Client: The target is Methyltransferase type 12 from Mucilaginibacter, with this sequence: MNSLIDSASIFRYHRDMIVLHGSQDSKALGWLDKKSQSVRFEALSTVADLRGCSMLDAGCGYGDLFGYLDQNFTDISYWGMEQIPELLEEAELRYGHNPRVTFLPGNFMYSKLPICGYTIACGSLSYHSADPDFVFKAIARLYENCKLGLGFNLLRSIPVNELIVAYNPQVILSYCRTLSAKCIMLDDYVEDDFTVFMYH

The starting minibinder is: NKERARELKEQLYDLHDEIMELANDPKNYDEAKEVVAEFKEKYKELESVAEVSKDARMMAVVDMINFLKEDLDKQ

Consultant: Every structure and every effect on binding described here comes from computation, not experiment.

Client: What happens on changing the binder's methionine 20 to isoleucine?

Consultant: That is predicted to be very damaging. Met20, in helix 1, rests against the target's Ala8 and Phe11, whereas the mutant has no reliable binding pose. A flexible, unbranched chain probably fits this nonpolar patch in a way that the shorter, branched isoleucine cannot. The starting design remains the parent sequence, on which each mutant is built until one improves on it.

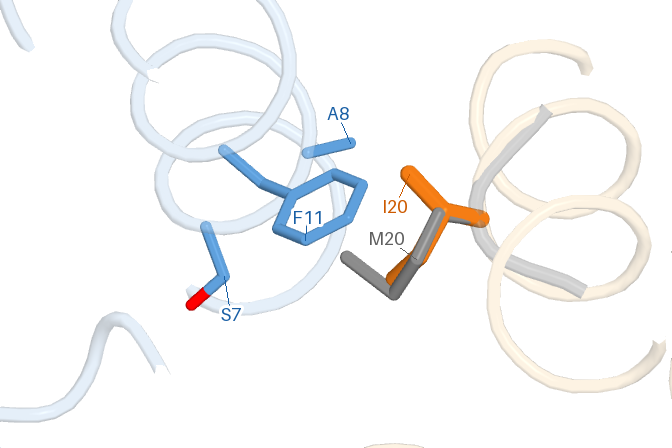
Methionine 20 (gray) to isoleucine (orange), overlaid on the parent pose, with target Ser7, Ala8 and Phe11 (blue). These views use one predicted model apiece and draw its polar contacts as dashes; the text counts only contacts that most of the models share.

Client: What about leucine 68 to valine, in helix 3?

Consultant: This mutant is predicted to bind more weakly. Leu68 touches the target's Leu4, and valine may be too short to do so, although the mutant's placement is too uncertain to confirm that.

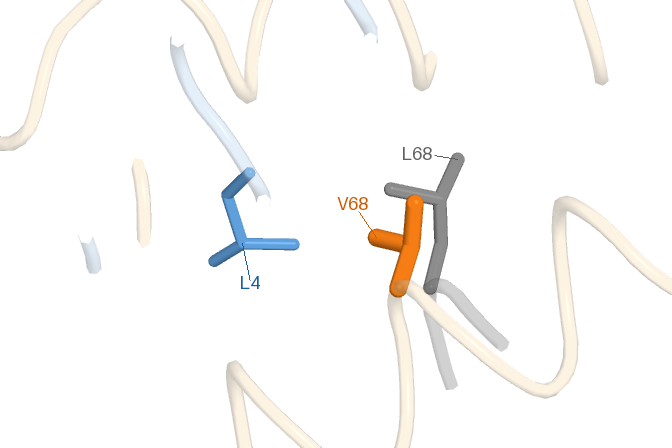
Leucine 68 to valine, with target Leu4.

Client: And alanine 56 to serine together with aspartate 63 to asparagine?

Consultant: The predicted effect is negative. Both sit in helix 3, Ala56 against target Leu88 and Glu92, and Asp63 against target Pro105. One substitution adds a hydroxyl beside a leucine and the other removes a charge. The resulting complex is uncertain, and neither can be blamed individually.

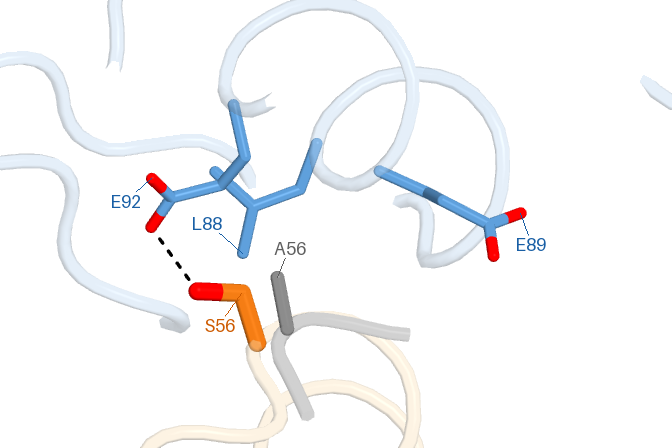
Alanine 56 to serine, with target Leu88, Glu89 and Glu92.

Client: How does aspartate 71 to leucine fare?

Consultant: It is predicted to weaken binding greatly. Asp71, late in helix 3, hydrogen-bonds to target Ser3 and lies against target Leu4. No dependable pose emerges with leucine, plausibly because its side chain cannot form that hydrogen bond.

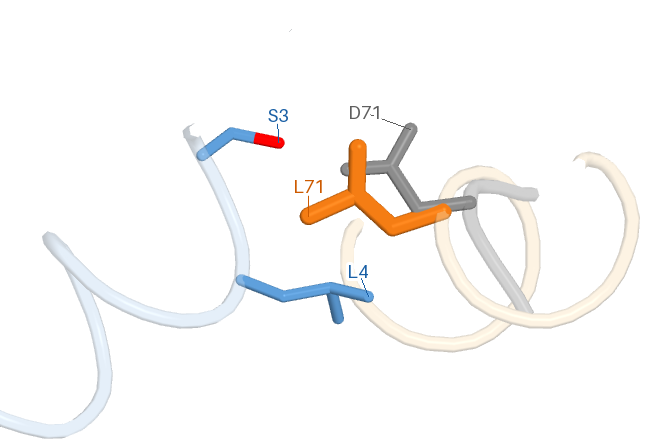
Aspartate 71 to leucine, overlaid on the parent pose, with target Ser3 and Leu4.

Client: What does phenylalanine 67 to glutamine do?

Consultant: The predicted effect is strongly negative. The ring extends from helix 3 to meet target Tyr110 and Ser111. Polar glutamine probably cannot replace that broad nonpolar face, and the mutant cannot be placed with confidence.

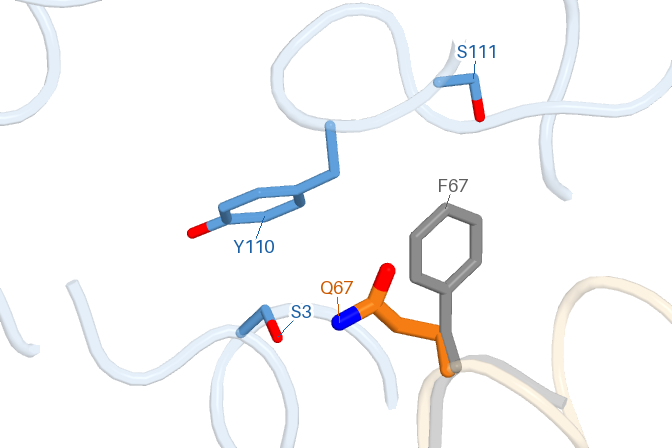
Phenylalanine 67 to glutamine, with target Ser3, Tyr110 and Ser111.

Client: And arginine 57 to lysine?

Consultant: This mutant is predicted to bind much more weakly. Arg57, in helix 3, lies along target Pro85, Glu86 and Glu89 and forms a salt bridge with Glu86, despite the nearby positive charge of target Arg15. Lysine keeps the charge but yields no reliable pose, suggesting that arginine's reach or its flat guanidinium group matters.

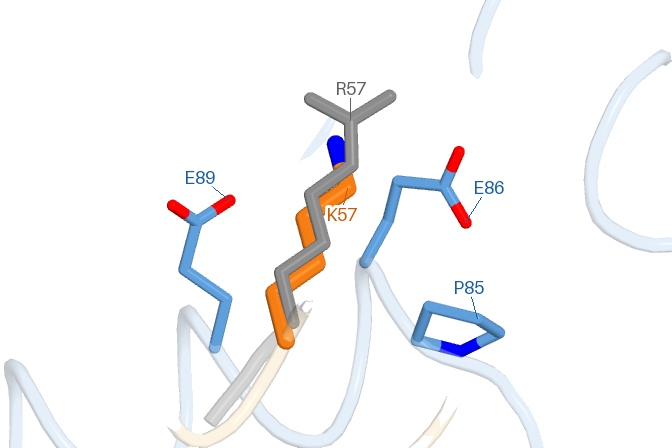
Arginine 57 to lysine, overlaid on the parent pose, with target Pro85, Glu86 and Glu89.

Client: What about aspartate 71 to glutamate?

Consultant: That is predicted to be advantageous. Glu71 keeps both the hydrogen bond to target Ser3 and the contact with target Leu4, so the contacts alone do not explain the gain. The extra methylene may let the carboxylate reach its partner more comfortably. Glu71 joins the parent sequence.

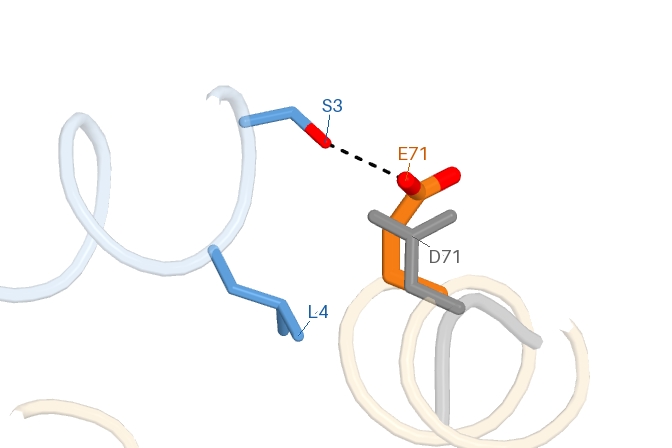
Aspartate 71 to glutamate, with target Ser3 and Leu4.

Client: On that background, what does arginine 57 to glycine do?

Consultant: It is predicted to be highly damaging. Glycine has no side chain to pair with target Glu86 or cover Pro85 and Glu89, and the binding mode becomes uncertain. Its flexibility may also destabilize helix 3.

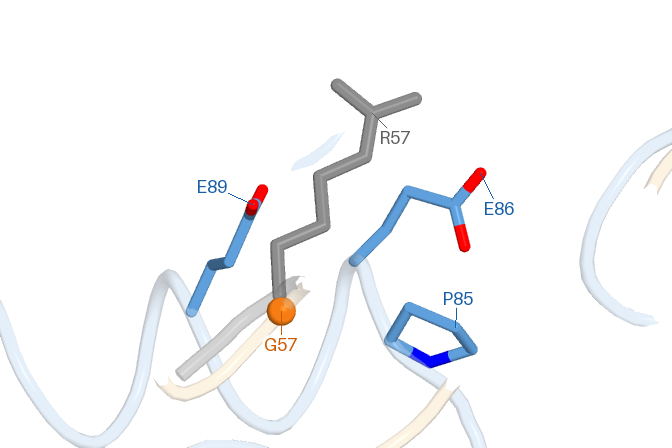
Arginine 57 to glycine, with target Pro85, Glu86 and Glu89.

Client: How about methionine 64 to glutamate?

Consultant: The substitution is predicted to weaken binding sharply. Met64, in helix 3, nestles against target Phe11 and Gln83. The mutant has no convincing pose, perhaps because burying a carboxylate beside an aromatic ring strips away water without supplying a charged partner.

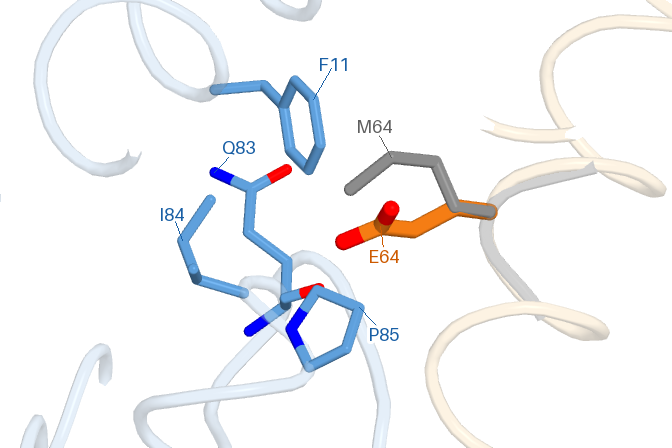
Methionine 64 to glutamate, overlaid on the parent pose, with target Phe11, Gln83, Ile84 and Pro85.

Client: And aspartate 17 to valine, in helix 1?

Consultant: The predicted effect is large and negative. Asp17 forms a salt bridge with target Arg15, which valine cannot do. Losing that pairing is a likely reason why no trustworthy complex emerges.

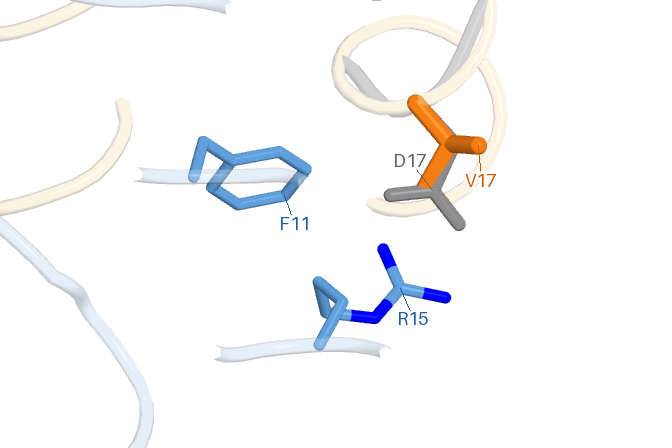
Aspartate 17 to valine, overlaid on the parent pose, with target Phe11 and Arg15.

Client: What happens with phenylalanine 67 to valine?

Consultant: This mutant is predicted to bind far more weakly. In the current parent sequence, Phe67 touches target Ser3 and Tyr110, while valine leaves the binder's placement unresolved. Taken with the glutamine mutant, this suggests that the site needs the ring's size or shape, and that being nonpolar is not enough.

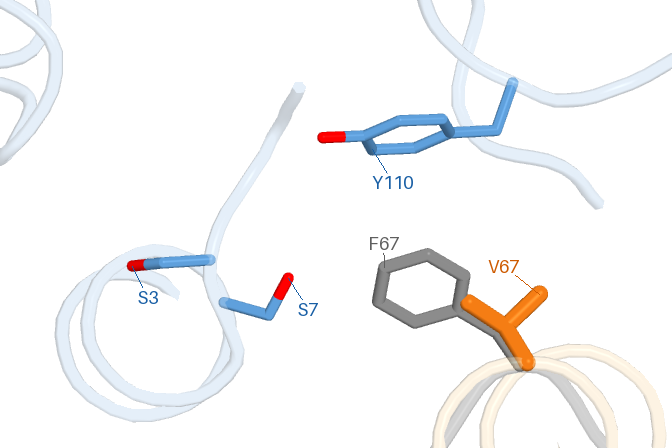
Phenylalanine 67 to valine, with target Ser3, Ser7 and Tyr110.

Client: What about asparagine 24 to phenylalanine together with glutamine 75 to alanine?

Consultant: The pair is predicted to strengthen binding. Asn24, in helix 1, only grazes target Ala8, Ser9 and Arg12, whereas Phe24 settles against them. At the binder's C-terminus, Gln75 touches target Met1 and Leu4, while Ala75 makes no lasting contact. The ring's fuller packing is a plausible explanation, but the two effects cannot be separated. Both substitutions enter the parent sequence.

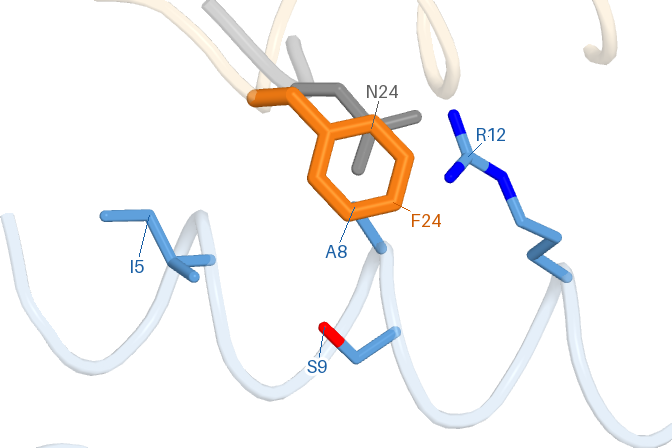
Asparagine 24 to phenylalanine, with target Ile5, Ala8, Ser9 and Arg12.

Client: And alanine 23 to isoleucine?

Consultant: The predicted effect is positive. Ala23, in helix 1, scarcely reaches target Leu4, Ile5 and Ala8, whereas Ile23 sits firmly against Leu4 and Ala8. Elsewhere, binder Tyr29 loses contact with target Met1, and binder Leu68 with target Leu4. Filling this nonpolar space apparently outweighs those losses, and Ile23 is carried forward.

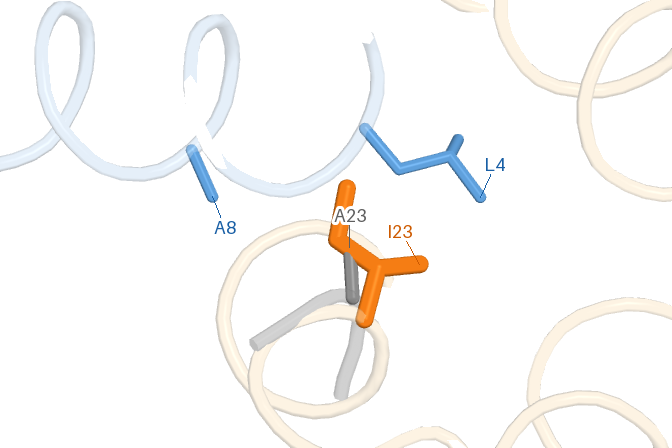
Alanine 23 to isoleucine, with target Leu4 and Ala8.

Client: How does aspartate 63 to glutamate fare?

Consultant: It is predicted to be tolerated, with essentially no change. Glu63 keeps the contact with target Pro105 and adds a hydrogen bond to target Ser111. That bond may simply replace one with water, bringing little net benefit. The parent sequence keeps Asp63.

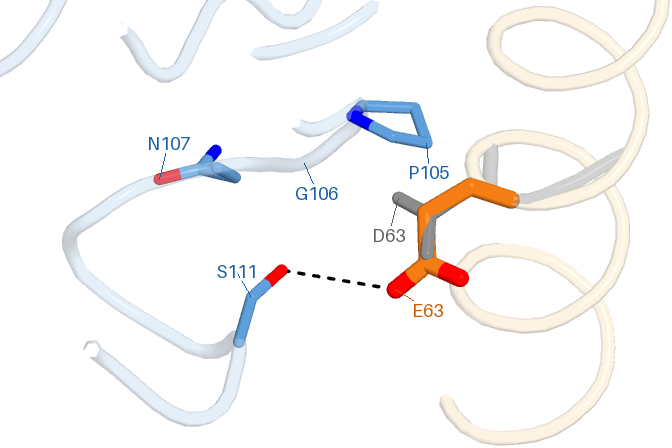
Aspartate 63 to glutamate, with target Pro105, Gly106, Asn107 and Ser111.

Client: What does arginine 57 to leucine do?

Consultant: It is predicted to weaken binding severely. Leucine could in principle cover target Pro85, but it cannot replace the salt bridge to Glu86, and no reliable pose results. Together with lysine and glycine, it points to a need for both arginine's charge and its shape.

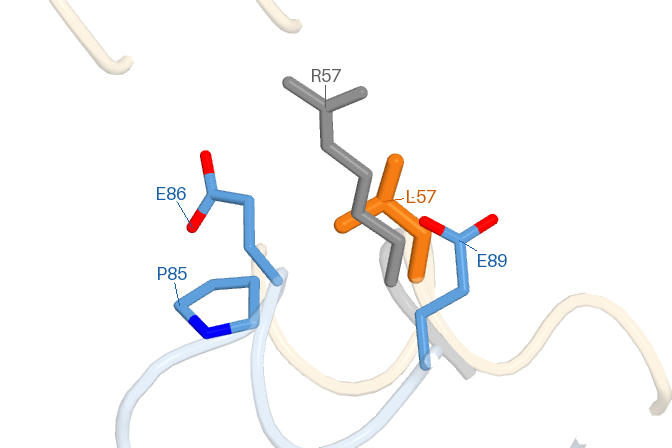
Arginine 57 to leucine, with target Pro85, Glu86 and Glu89.

Client: And isoleucine 23 to threonine?

Consultant: This mutant is predicted to bind more weakly. Where Ile23 presses against target Leu4 and Ala8, Thr23 only brushes them and Ile5, much as alanine does. Threonine is also branched, so nonpolar bulk seems to be what counts. Ile23 stays.

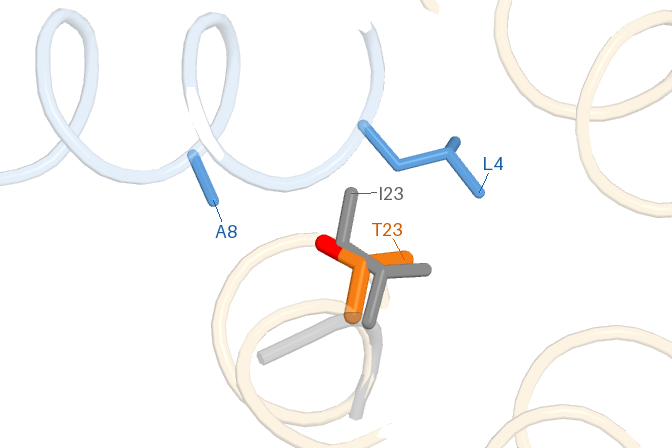
Isoleucine 23 to threonine, with target Leu4 and Ala8.

Client: What about aspartate 63 to arginine?

Consultant: That is predicted to be very damaging. Arg63 still touches target Pro105, and a close approach between the negative charges of binder Asp55 and target Glu89 even disappears, so the contacts do not explain the loss. Since glutamate is tolerated, the reversed charge or greater bulk may be responsible.

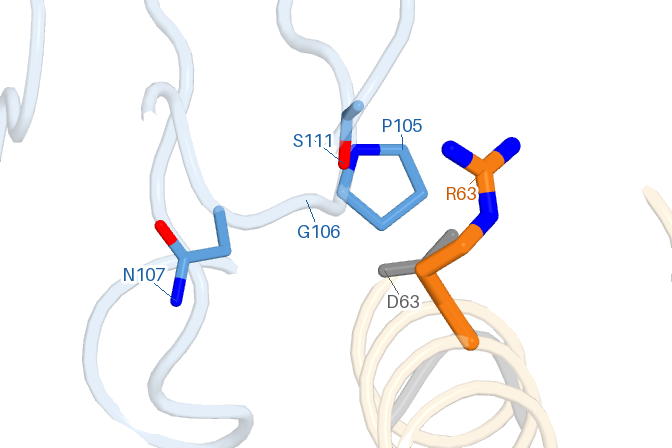
Aspartate 63 to arginine, with target Pro105, Gly106, Asn107 and Ser111.

Client: Which design comes out best overall?

Consultant: The one combining alanine 23 to isoleucine, asparagine 24 to phenylalanine, aspartate 71 to glutamate and glutamine 75 to alanine. It is predicted to bind much more tightly than the starting design, with a confidently modelled interface. Its sequence is: NKERARELKEQLYDLHDEIMELIFDPKNYDEAKEVVAEFKEKYKELESVAEVSKDARMMAVVDMINFLKEELDKA

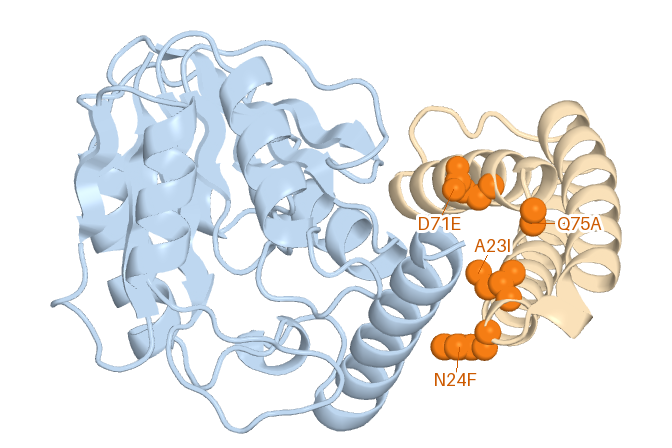
The final complex, with the target pale blue, the binder pale orange and side chains that differ from the start as orange spheres.

Client: What does this target want from a binder?

Consultant: The predictions favor close nonpolar packing on the target's N-terminal helix, around Leu4, Ala8 and Phe11. On the binder, that means flexible methionines at 20 and 64 and a substantial nonpolar side chain such as isoleucine at 23. Phenylalanine at 24 extends this surface, though its support comes only in combination with Ala75. Position 67 favors a large aromatic ring against target Tyr110.

Around that core, they favor well-matched polar partners: Asp17 for target Arg15, Arg57 for target Glu86, and a carboxylate at 71, preferably glutamate, for target Ser3. Either acidic residue serves at 63, beside target Pro105.

They argue against replacing the partners at 17, 57 and 71 with nonpolar residues, putting polar groups at 23, 64 or 67, shrinking 67 or 68 to valine, and placing arginine at 63. Even conservative substitutions need care, since isoleucine at 20 and lysine at 57 preserve the general chemistry yet are predicted to weaken binding greatly.